A tryptophan sits on a helix of YbeY, an rRNA maturation RNase from Candidatus Chisholmbacteria, with leucines, a phenylalanine and an aspartate sharing the surface around it. That patch was the site for a nanobody (VHH), which was edited one step at a time, always from the best design so far. All the structures and binding effects here come from computation, with no measurement behind them.

Target sequence: MVKIVIRAEARFPVNRDRVRGAVGKVVDEYGVKEAVVNVIVVGKRQMAKLNRQWLGREGATDVLSFPLEDVESRESSQAGFVYPPDLPLMLGDVVVCWPEAIKQAAERNVLVDDEVAMLVEHGLRHLLGEHHD

Starting nanobody: QVQLVESGGGLVQAGGSLRLSCTASGRTFGIGVMAWFRQAPGKERDRVSAIGRGGGYTWYHDSVKGRFTISRDNAKNTVYLQMNSLKPEDTAVYYCAAGTSIALLLFNDFDYWGQGTQVTVSS

Co-folded model of the target and the binder:
């Protein structure tokens, strides 16, 4: 079972079911059976602080990923070996900047909910070590 | 169901050093980040430093950068804060905190807190 923790301030009306669907799609694609994923929705100032403080980069961006474990070094067998129930894979954080998502949704002429879902998928593939997306 | 116990606080002269420890026990598998906060008398609790579960991400408040070092011993479920070149303004109760997310540091919204350990830096 994949546990999805979603945090957003009330001023960011995140479609939580859409986000869970996006996470579910990617974890199924990678065959992940048990994991914890945090999805955090922030404003532009908070995103810029995260980008600077943790990655040494300036400004806000649309999505950031913070892996908490090296998925490739984890000794889990995705092909059937199951960790004990209280030892799930801690994939990490996917952080989405709401104002950037709105801006990109407008530029692409798509719904904000769809743009947020796409950003979540992108960030999660980064946590799982995607090389060619 | 996580308990955090701090130790290593005390009285030290300005310019001196202390090493704080925070040991986590209980159901610790959901802890993705551990952090140190401090609260001086009459002030709000403030962020000091944080470290991710894998040890690859560390963060320091600008006021302590270069003087404090956070580290982690996963075998002991313990996080350390090495505090060097201490100043009187470092005087505070230091709290250990733990949560599931590195980004939650910005919200001061951690799931678990210790009872604190006093650090006093005399001039």
């Amino acid at each position: 079972m994949v546990k999805i923790v979603i945090r957003a301030e009330a001023r960011f009306p995140v479609n939580r079911d859409r986000v869970r669907g996006a996470v579910g799609k990617v974890v199924d694609e990678y065959g992940v059976k048990e994991a914890v994923v945090n999805v955090i929705v922030v404003g532009k100032r908070q995103m810029a602080k995260l980008n600077r403080q943790w990655l040494g980069r300036e400004g806000a961006t649309d999505v950031l990923s913070f892996p908490l474990e090296d998925v490739e070094s984890r000794e889990s067998s995705q092909a059937g070996f199951v960790y004990p129930p209280d030892l799930p894979l801690m994939l990490g954080d996917v952080v989405v900047c709401w104002p950037e998502a709105i801006k990109q949704a407008a530029e692409r002429n798509v719904l904000v909910d769809d743009e947020v879902a796409m950003l979540v998928e992108h960030g999660l593939r980064h946590l799982l070590g995607e090389h060619h997306d | 169901q996580v308990q955090l116990v701090e130790s290593g606080g005390g009285l030290v002269q300005a310019g001196g050093s202390l090493r704080l420890s925070c040991t986590a026990s209980g159901r610790t598998f959901g802890i993705g980040v551990m952090a140190w906060f401090r609260q001086a008398p009459g002030k709000e609790r403030d962020r000091v430093s944080a470290i991710g579960r894998g040890g690859g991400y560390t963060w320091y408040h600008d006021s302590v950068k270069g003087r404090f070092t956070i580290s982690r011993d996963n075998a002991k479920n313990t996080v350390y804060l090495q505090m060097n070149s201490l100043k009187p303004e470092d005087t505070a109760v230091y709290y250990c905190a733990a949560g599931t997310s590195i980004a939650l540091l910005l919200f001061n919204d951690f799931d678990y807190w210790g009872q604190g350990t006093q650090v006093t830096v005399s001039s």

Residues are numbered sequentially along each chain, not by an antibody scheme. In the starting model, the nanobody's CDR3 lay against the target's helical residues Q46, K49, L50 and W54, and hydrogen-bonded to N38 and D93 on its strands. CDR2 reached W54 and the target stretch from F66 to E69, while CDR1 touched the target's loop residues L87 and P88.

The first step was D109→R in CDR3, and the modelled interface stayed about the same. The aspartate had formed a salt bridge with the target's R7, whereas arginine found no steady partner. Reversing the charge cost so little that the bridge was probably a minor contributor. The starting design was kept.

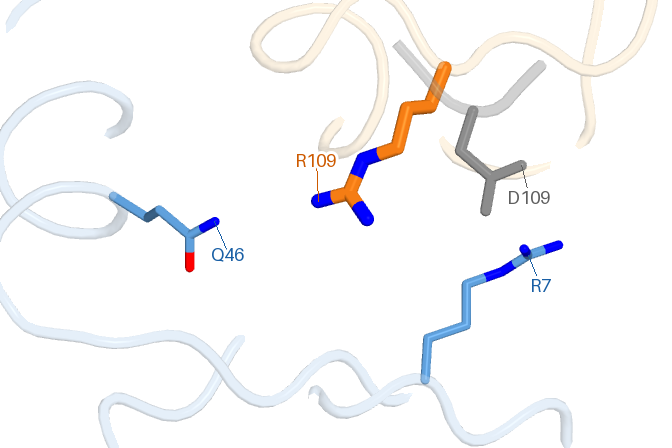
D109→R near the target's R7 and Q46, with the old side chain in gray, the new one in orange and target residues in blue. Dashes in these pictures mark polar contacts in a single prediction; some don't hold up in repeat predictions, and the text doesn't count them.

With L105→F, also in CDR3, the modelled interface improved, and this became the best design so far. Leucine had rested on the target's W54, yet phenylalanine made no lasting contact with the target. Elsewhere, the binder's V33 met the target's L68 and its F107 met L50, while a few other contacts faded. The benefit may have been indirect, with the ring changing how the loop sat.

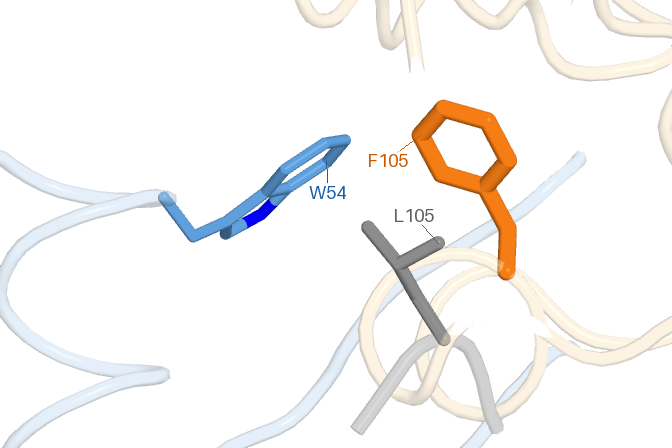
L105→F beside the target's W54.

F107→N, two positions along, made the modelled interface deteriorate and was dropped. The phenylalanine had covered the target's V42, Q46 and L50, but asparagine only grazed Q46. A small polar amide is a poor substitute for a ring on a largely hydrophobic surface, which likely accounts for the loss.

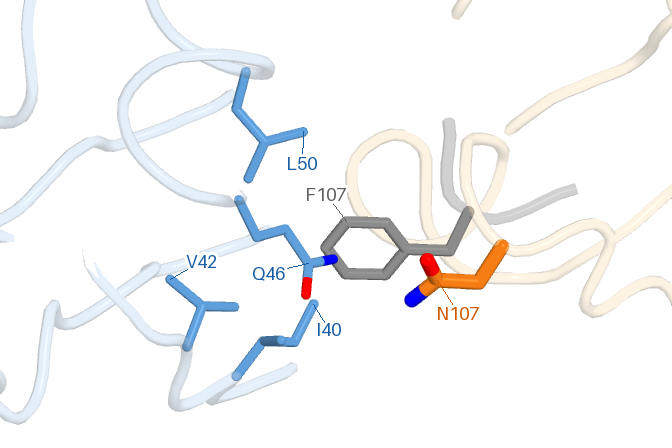
F107→N with the target's I40, V42, Q46 and L50.

The modelled interface also deteriorated with G99→A, near the start of CDR3. Neither residue held a contact with the target, but the binder's V33, T100 and F107 lost their packing on L68, M90 and L50 respectively, as other contacts appeared. Glycine may allow a backbone shape or a close fit that even a methyl group disturbs. It was retained.

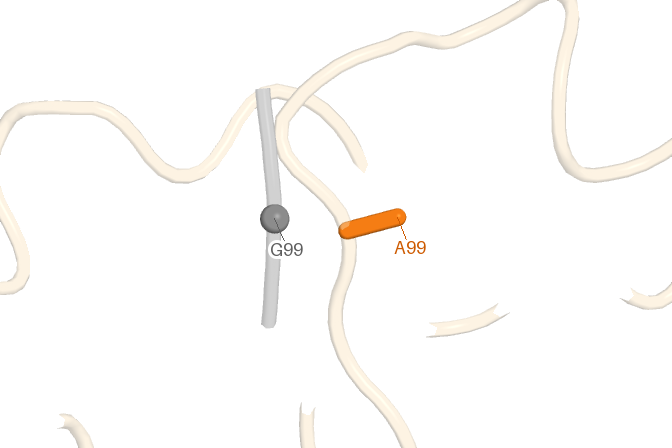
G99→A, with no target residue close enough to be drawn.

In CDR1, G30→T left the modelled interface essentially unchanged. Glycine and threonine both merely brushed the target's M90, so the added side chain apparently had little to work with. The edit was not carried forward.

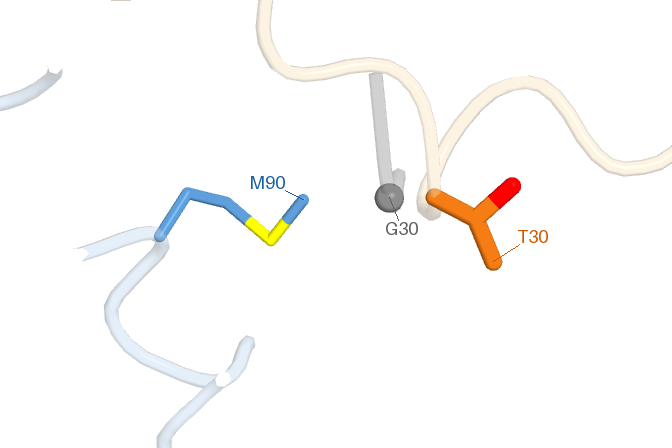
G30→T near the target's M90.

Next came S101→Y in CDR3, and the modelled interface deteriorated. Serine had hydrogen-bonded to the target's D93. Tyrosine gave up that bond and spread over the target's V5, R7, N38 and I40, while the binder's T100 lost its backbone bond to N38 and its R53 lost a salt bridge to E69. The extra packing seemingly could not repay those polar interactions, and serine stayed.

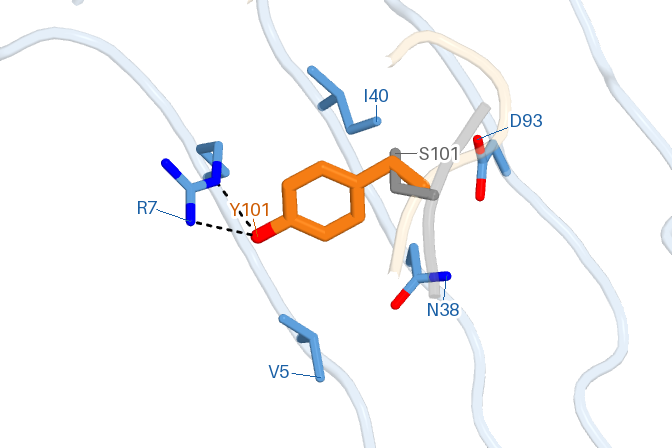
S101→Y among the target's V5, R7, N38, I40 and D93.

I31→Q, back in CDR1, made no real difference to the modelled interface and was set aside. Both side chains only skimmed the target's M90. When a hydrophobic residue and a polar one do equally well, the position probably lies at the margin of the site.

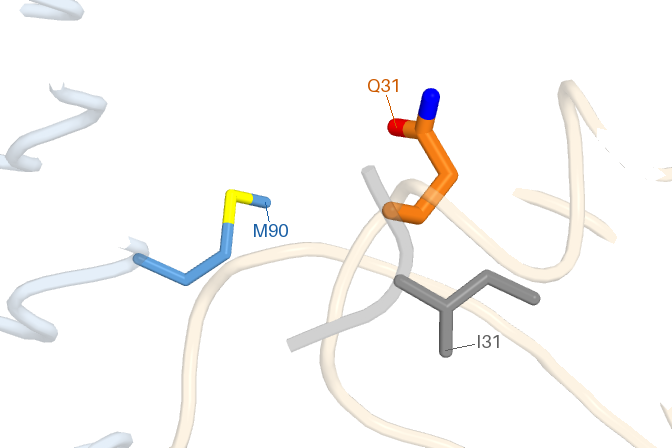
I31→Q near the target's M90.

After L104→F in CDR3, the modelled interface held level. Leucine had scarcely reached the target's R7, while phenylalanine lay against both R7 and I40. The binder's T100 slipped off M90, however, which may have offset the gain. The best design so far kept its leucine.

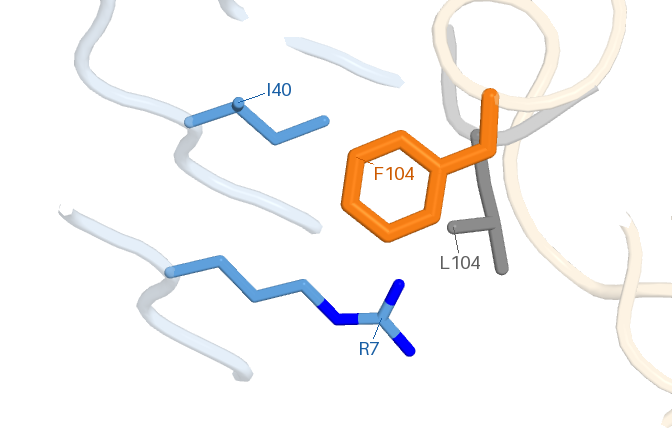
L104→F with the target's R7 and I40.

I102→M, in the same loop, improved the modelled interface greatly and was adopted. Isoleucine had packed against the target's W54, F66 and L68, with its backbone bonded to D93. Methionine kept W54, F66 and the backbone bond. Around it, the binder's A103 gained contact with F66, and its Y57 with L68 and E69. Methionine is unbranched and flexible, so it may have fitted between the aromatic rings in a way that let its neighbours settle closer.

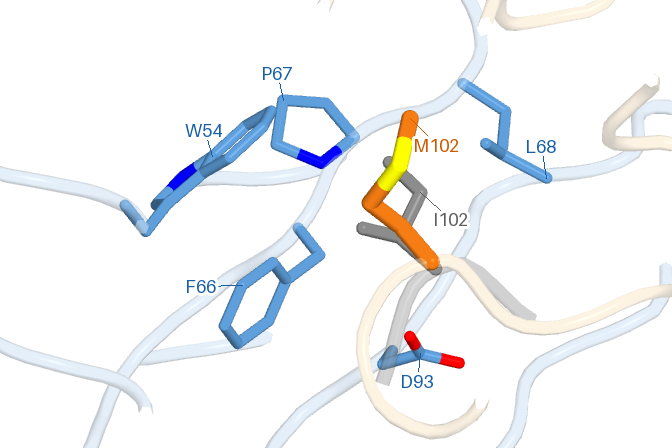
I102→M with the target's W54, F66, P67, L68 and D93.

The modelled interface deteriorated sharply with L106→V, another CDR3 edit. Leucine had by then been nestled against the target's L50, W54 and F66. Valine touched K49, L50 and W54 but missed F66, and the binder's Y57 came away from L68 and E69. Being a carbon shorter and branched next to the backbone, valine probably could not fill the same space. Leucine remained.

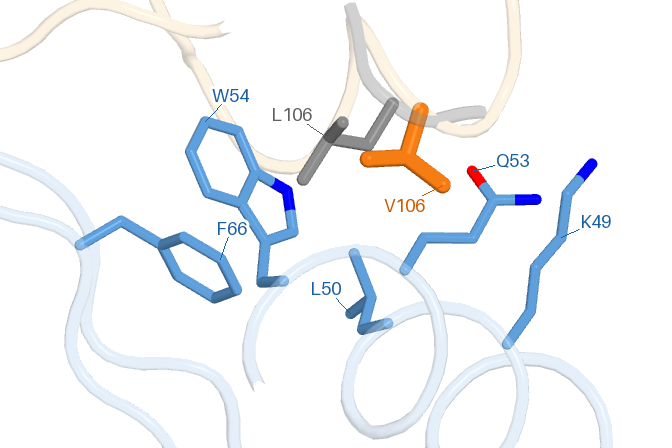
L106→V with the target's K49, L50, Q53, W54 and F66.

In CDR2, Y57→D caused the modelled interface to deteriorate and was discarded. Tyrosine had lain along the target's loop from P67 to D70, and aspartate kept only L68. The likely costs were the loss of a broad ring and the arrival of a negative charge near the target's acidic E69 and D70.

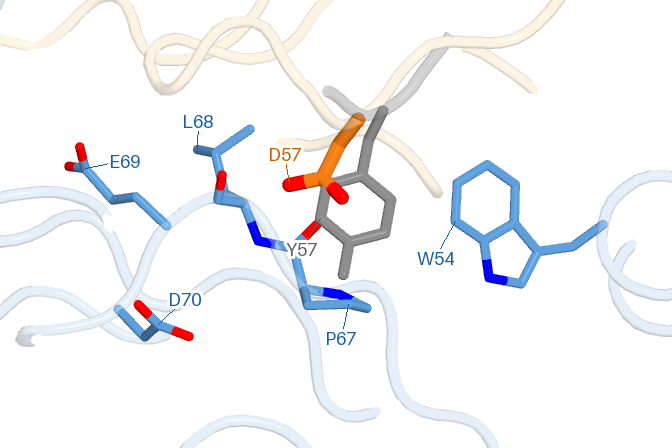
Y57→D with the target's W54, P67, L68, E69 and D70.

T100→I in CDR3 left the modelled interface much as it had been. Both residues packed on the target's M90 and bonded to N38 through their backbone. A main-chain bond can survive a change of side chain, and these two have a similar branched shape, which may explain the tolerance. Threonine was kept.

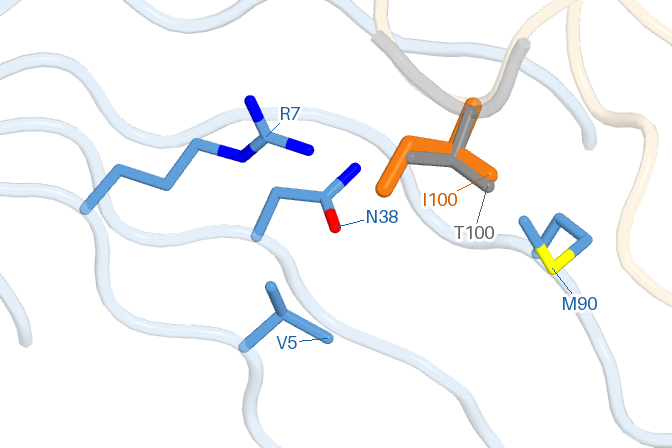
T100→I with the target's V5, R7, N38 and M90.

The modelled interface neither improved nor deteriorated with F29→M in CDR1. Phenylalanine was by this stage only just touching the target's L87, and methionine leaned on it more fully. That peripheral contact appeared to count for little, and the edit was not taken up.

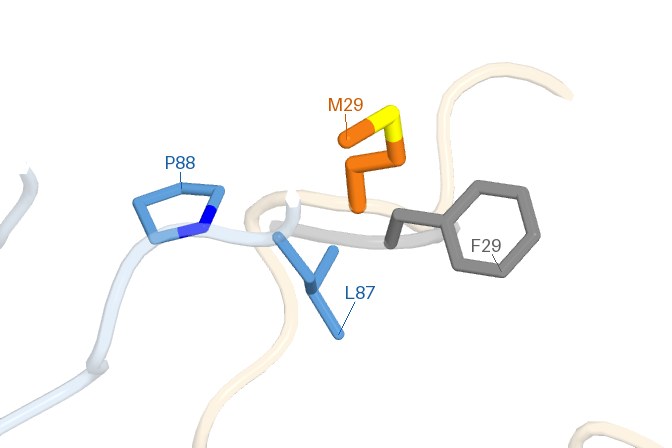
F29→M near the target's L87 and P88.

G52→P followed in CDR2, and the modelled interface deteriorated. Proline pressed on the target's L68, which glycine had hardly touched, but the binder's Y57 lost its hold on L68 and E69. Added bulk or a stiffer backbone may have displaced the rest of CDR2. Glycine stayed.

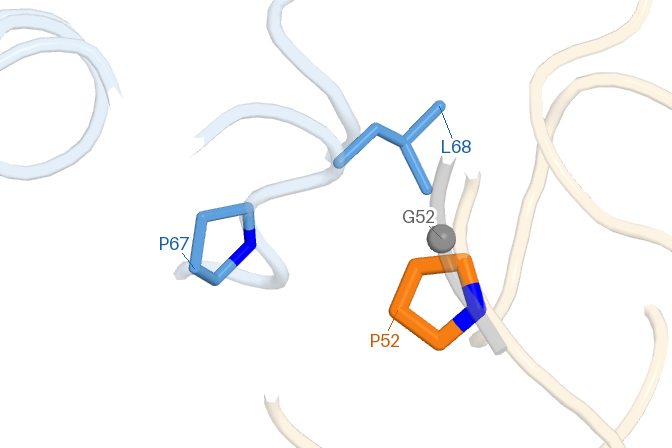
G52→P beside the target's P67 and L68.

With G56→K, further along CDR2, the modelled interface improved. Glycine had offered no steady contact, while lysine lay against the target's D70 without disturbing other contacts. A positive side chain plausibly suits this acidic loop, although the model showed packing rather than a salt bridge. The lysine joined the best design so far.

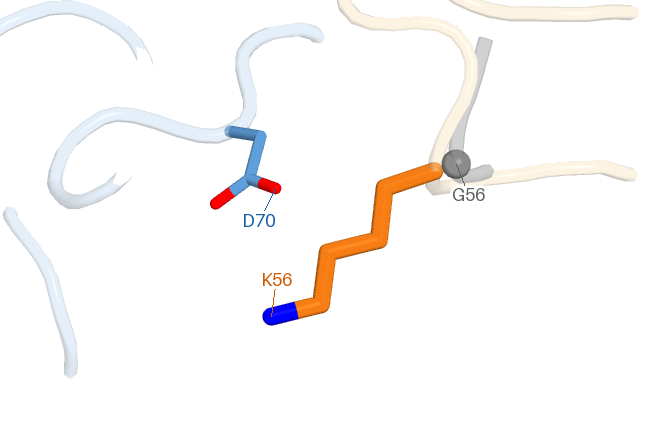
G56→K beside the target's D70.

G52→R, in the same loop, made the modelled interface deteriorate badly and was rejected. Unlike glycine, arginine packed on the target's L68 and hydrogen-bonded to the backbone of P67. But the binder's R53 and G54 both lost their backbone-to-backbone bonds with L68, and its Y57 left P67. As with proline, a new contact came at the neighbours' expense, suggesting that CDR2 needed glycine here to lie close to the target.

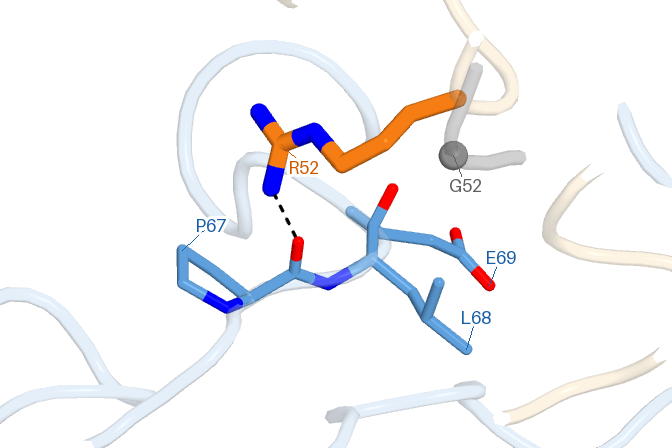
G52→R with the target's P67, L68 and E69.

F29→L in CDR1 had no appreciable effect on the modelled interface and was not kept. Leucine rested on the target's L87, where phenylalanine had lightly brushed L87 and M90. All three hydrophobic residues tried at this position thus seemed interchangeable.

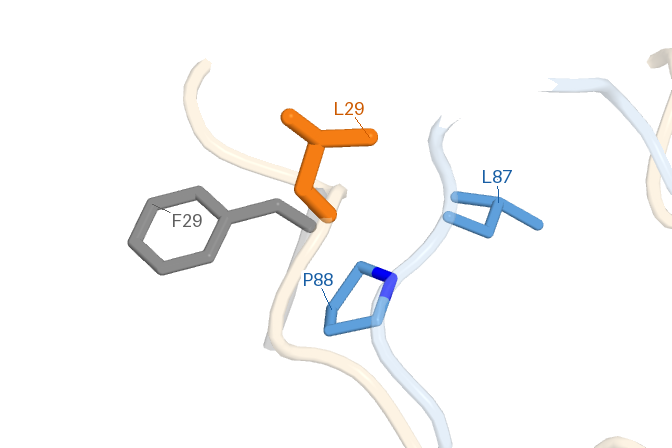
F29→L near the target's L87 and P88.

M102→I restored the original CDR3 residue, and the modelled interface deteriorated steeply. Both side chains touched the target's W54, F66 and L68 and kept the backbone bond to D93, and the binder's K56 even gained a salt bridge with D70. The contacts therefore did not explain the drop. Still, the preference for methionine had now appeared in both directions, perhaps reflecting a better fit against the same partners, and methionine was retained.

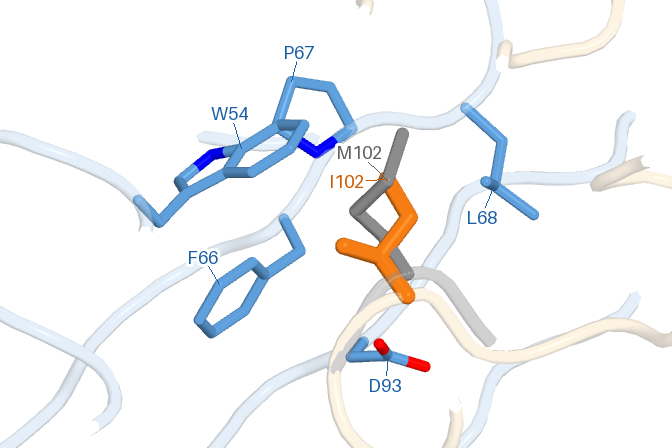
M102→I with the target's W54, F66, P67, L68 and D93.

The best design overall was L105→F/I102→M/G56→K. Its modelled interface was greatly improved over the start and was predicted with confidence.

Final nanobody: QVQLVESGGGLVQAGGSLRLSCTASGRTFGIGVMAWFRQAPGKERDRVSAIGRGGKYTWYHDSVKGRFTISRDNAKNTVYLQMNSLKPEDTAVYYCAAGTSMALFLFNDFDYWGQGTQVTVSS

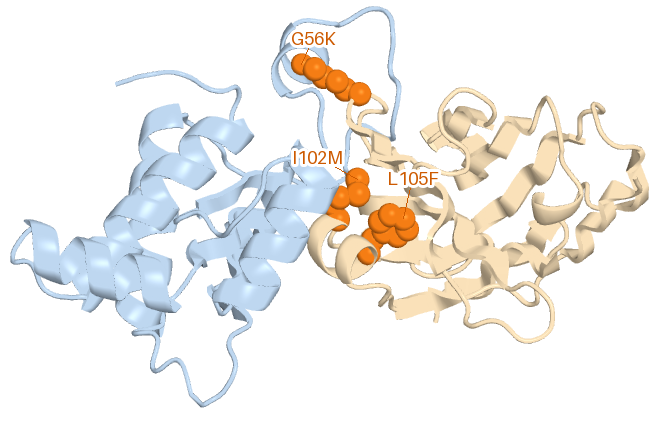
The final complex, with the target in pale blue, the binder in pale orange and the side chains that differ from the start as orange spheres.

For this target, the predictions favor well-fitted hydrophobic side chains on the patch formed by its L50, W54, F66 and L68. In the binder, that means flexible methionine at 102, leucine at 106 and an aromatic ring at 107, with phenylalanine at 105 apparently helping indirectly. The target's D93 is best met by a small hydrogen-bonding side chain at binder position 101, alongside the backbone of 102 and 103. Along the target's P67 to D70 loop, the models favor tyrosine at binder position 57, lysine at 56 and intact backbone bonds from 53 and 54 to L68.

The predictions argue against replacing the binder's glycines at 52 and 99, putting bulk at 101, branching next to the backbone at 102 or 106, or trading the rings at 57 and 107 for small polar residues. Binder positions 29 to 31, 100, 104 and 109 tolerated the edits tried but gained nothing from them. Above all, the models disfavor a new contact that comes at the cost of the backbone bonds and close packing around it.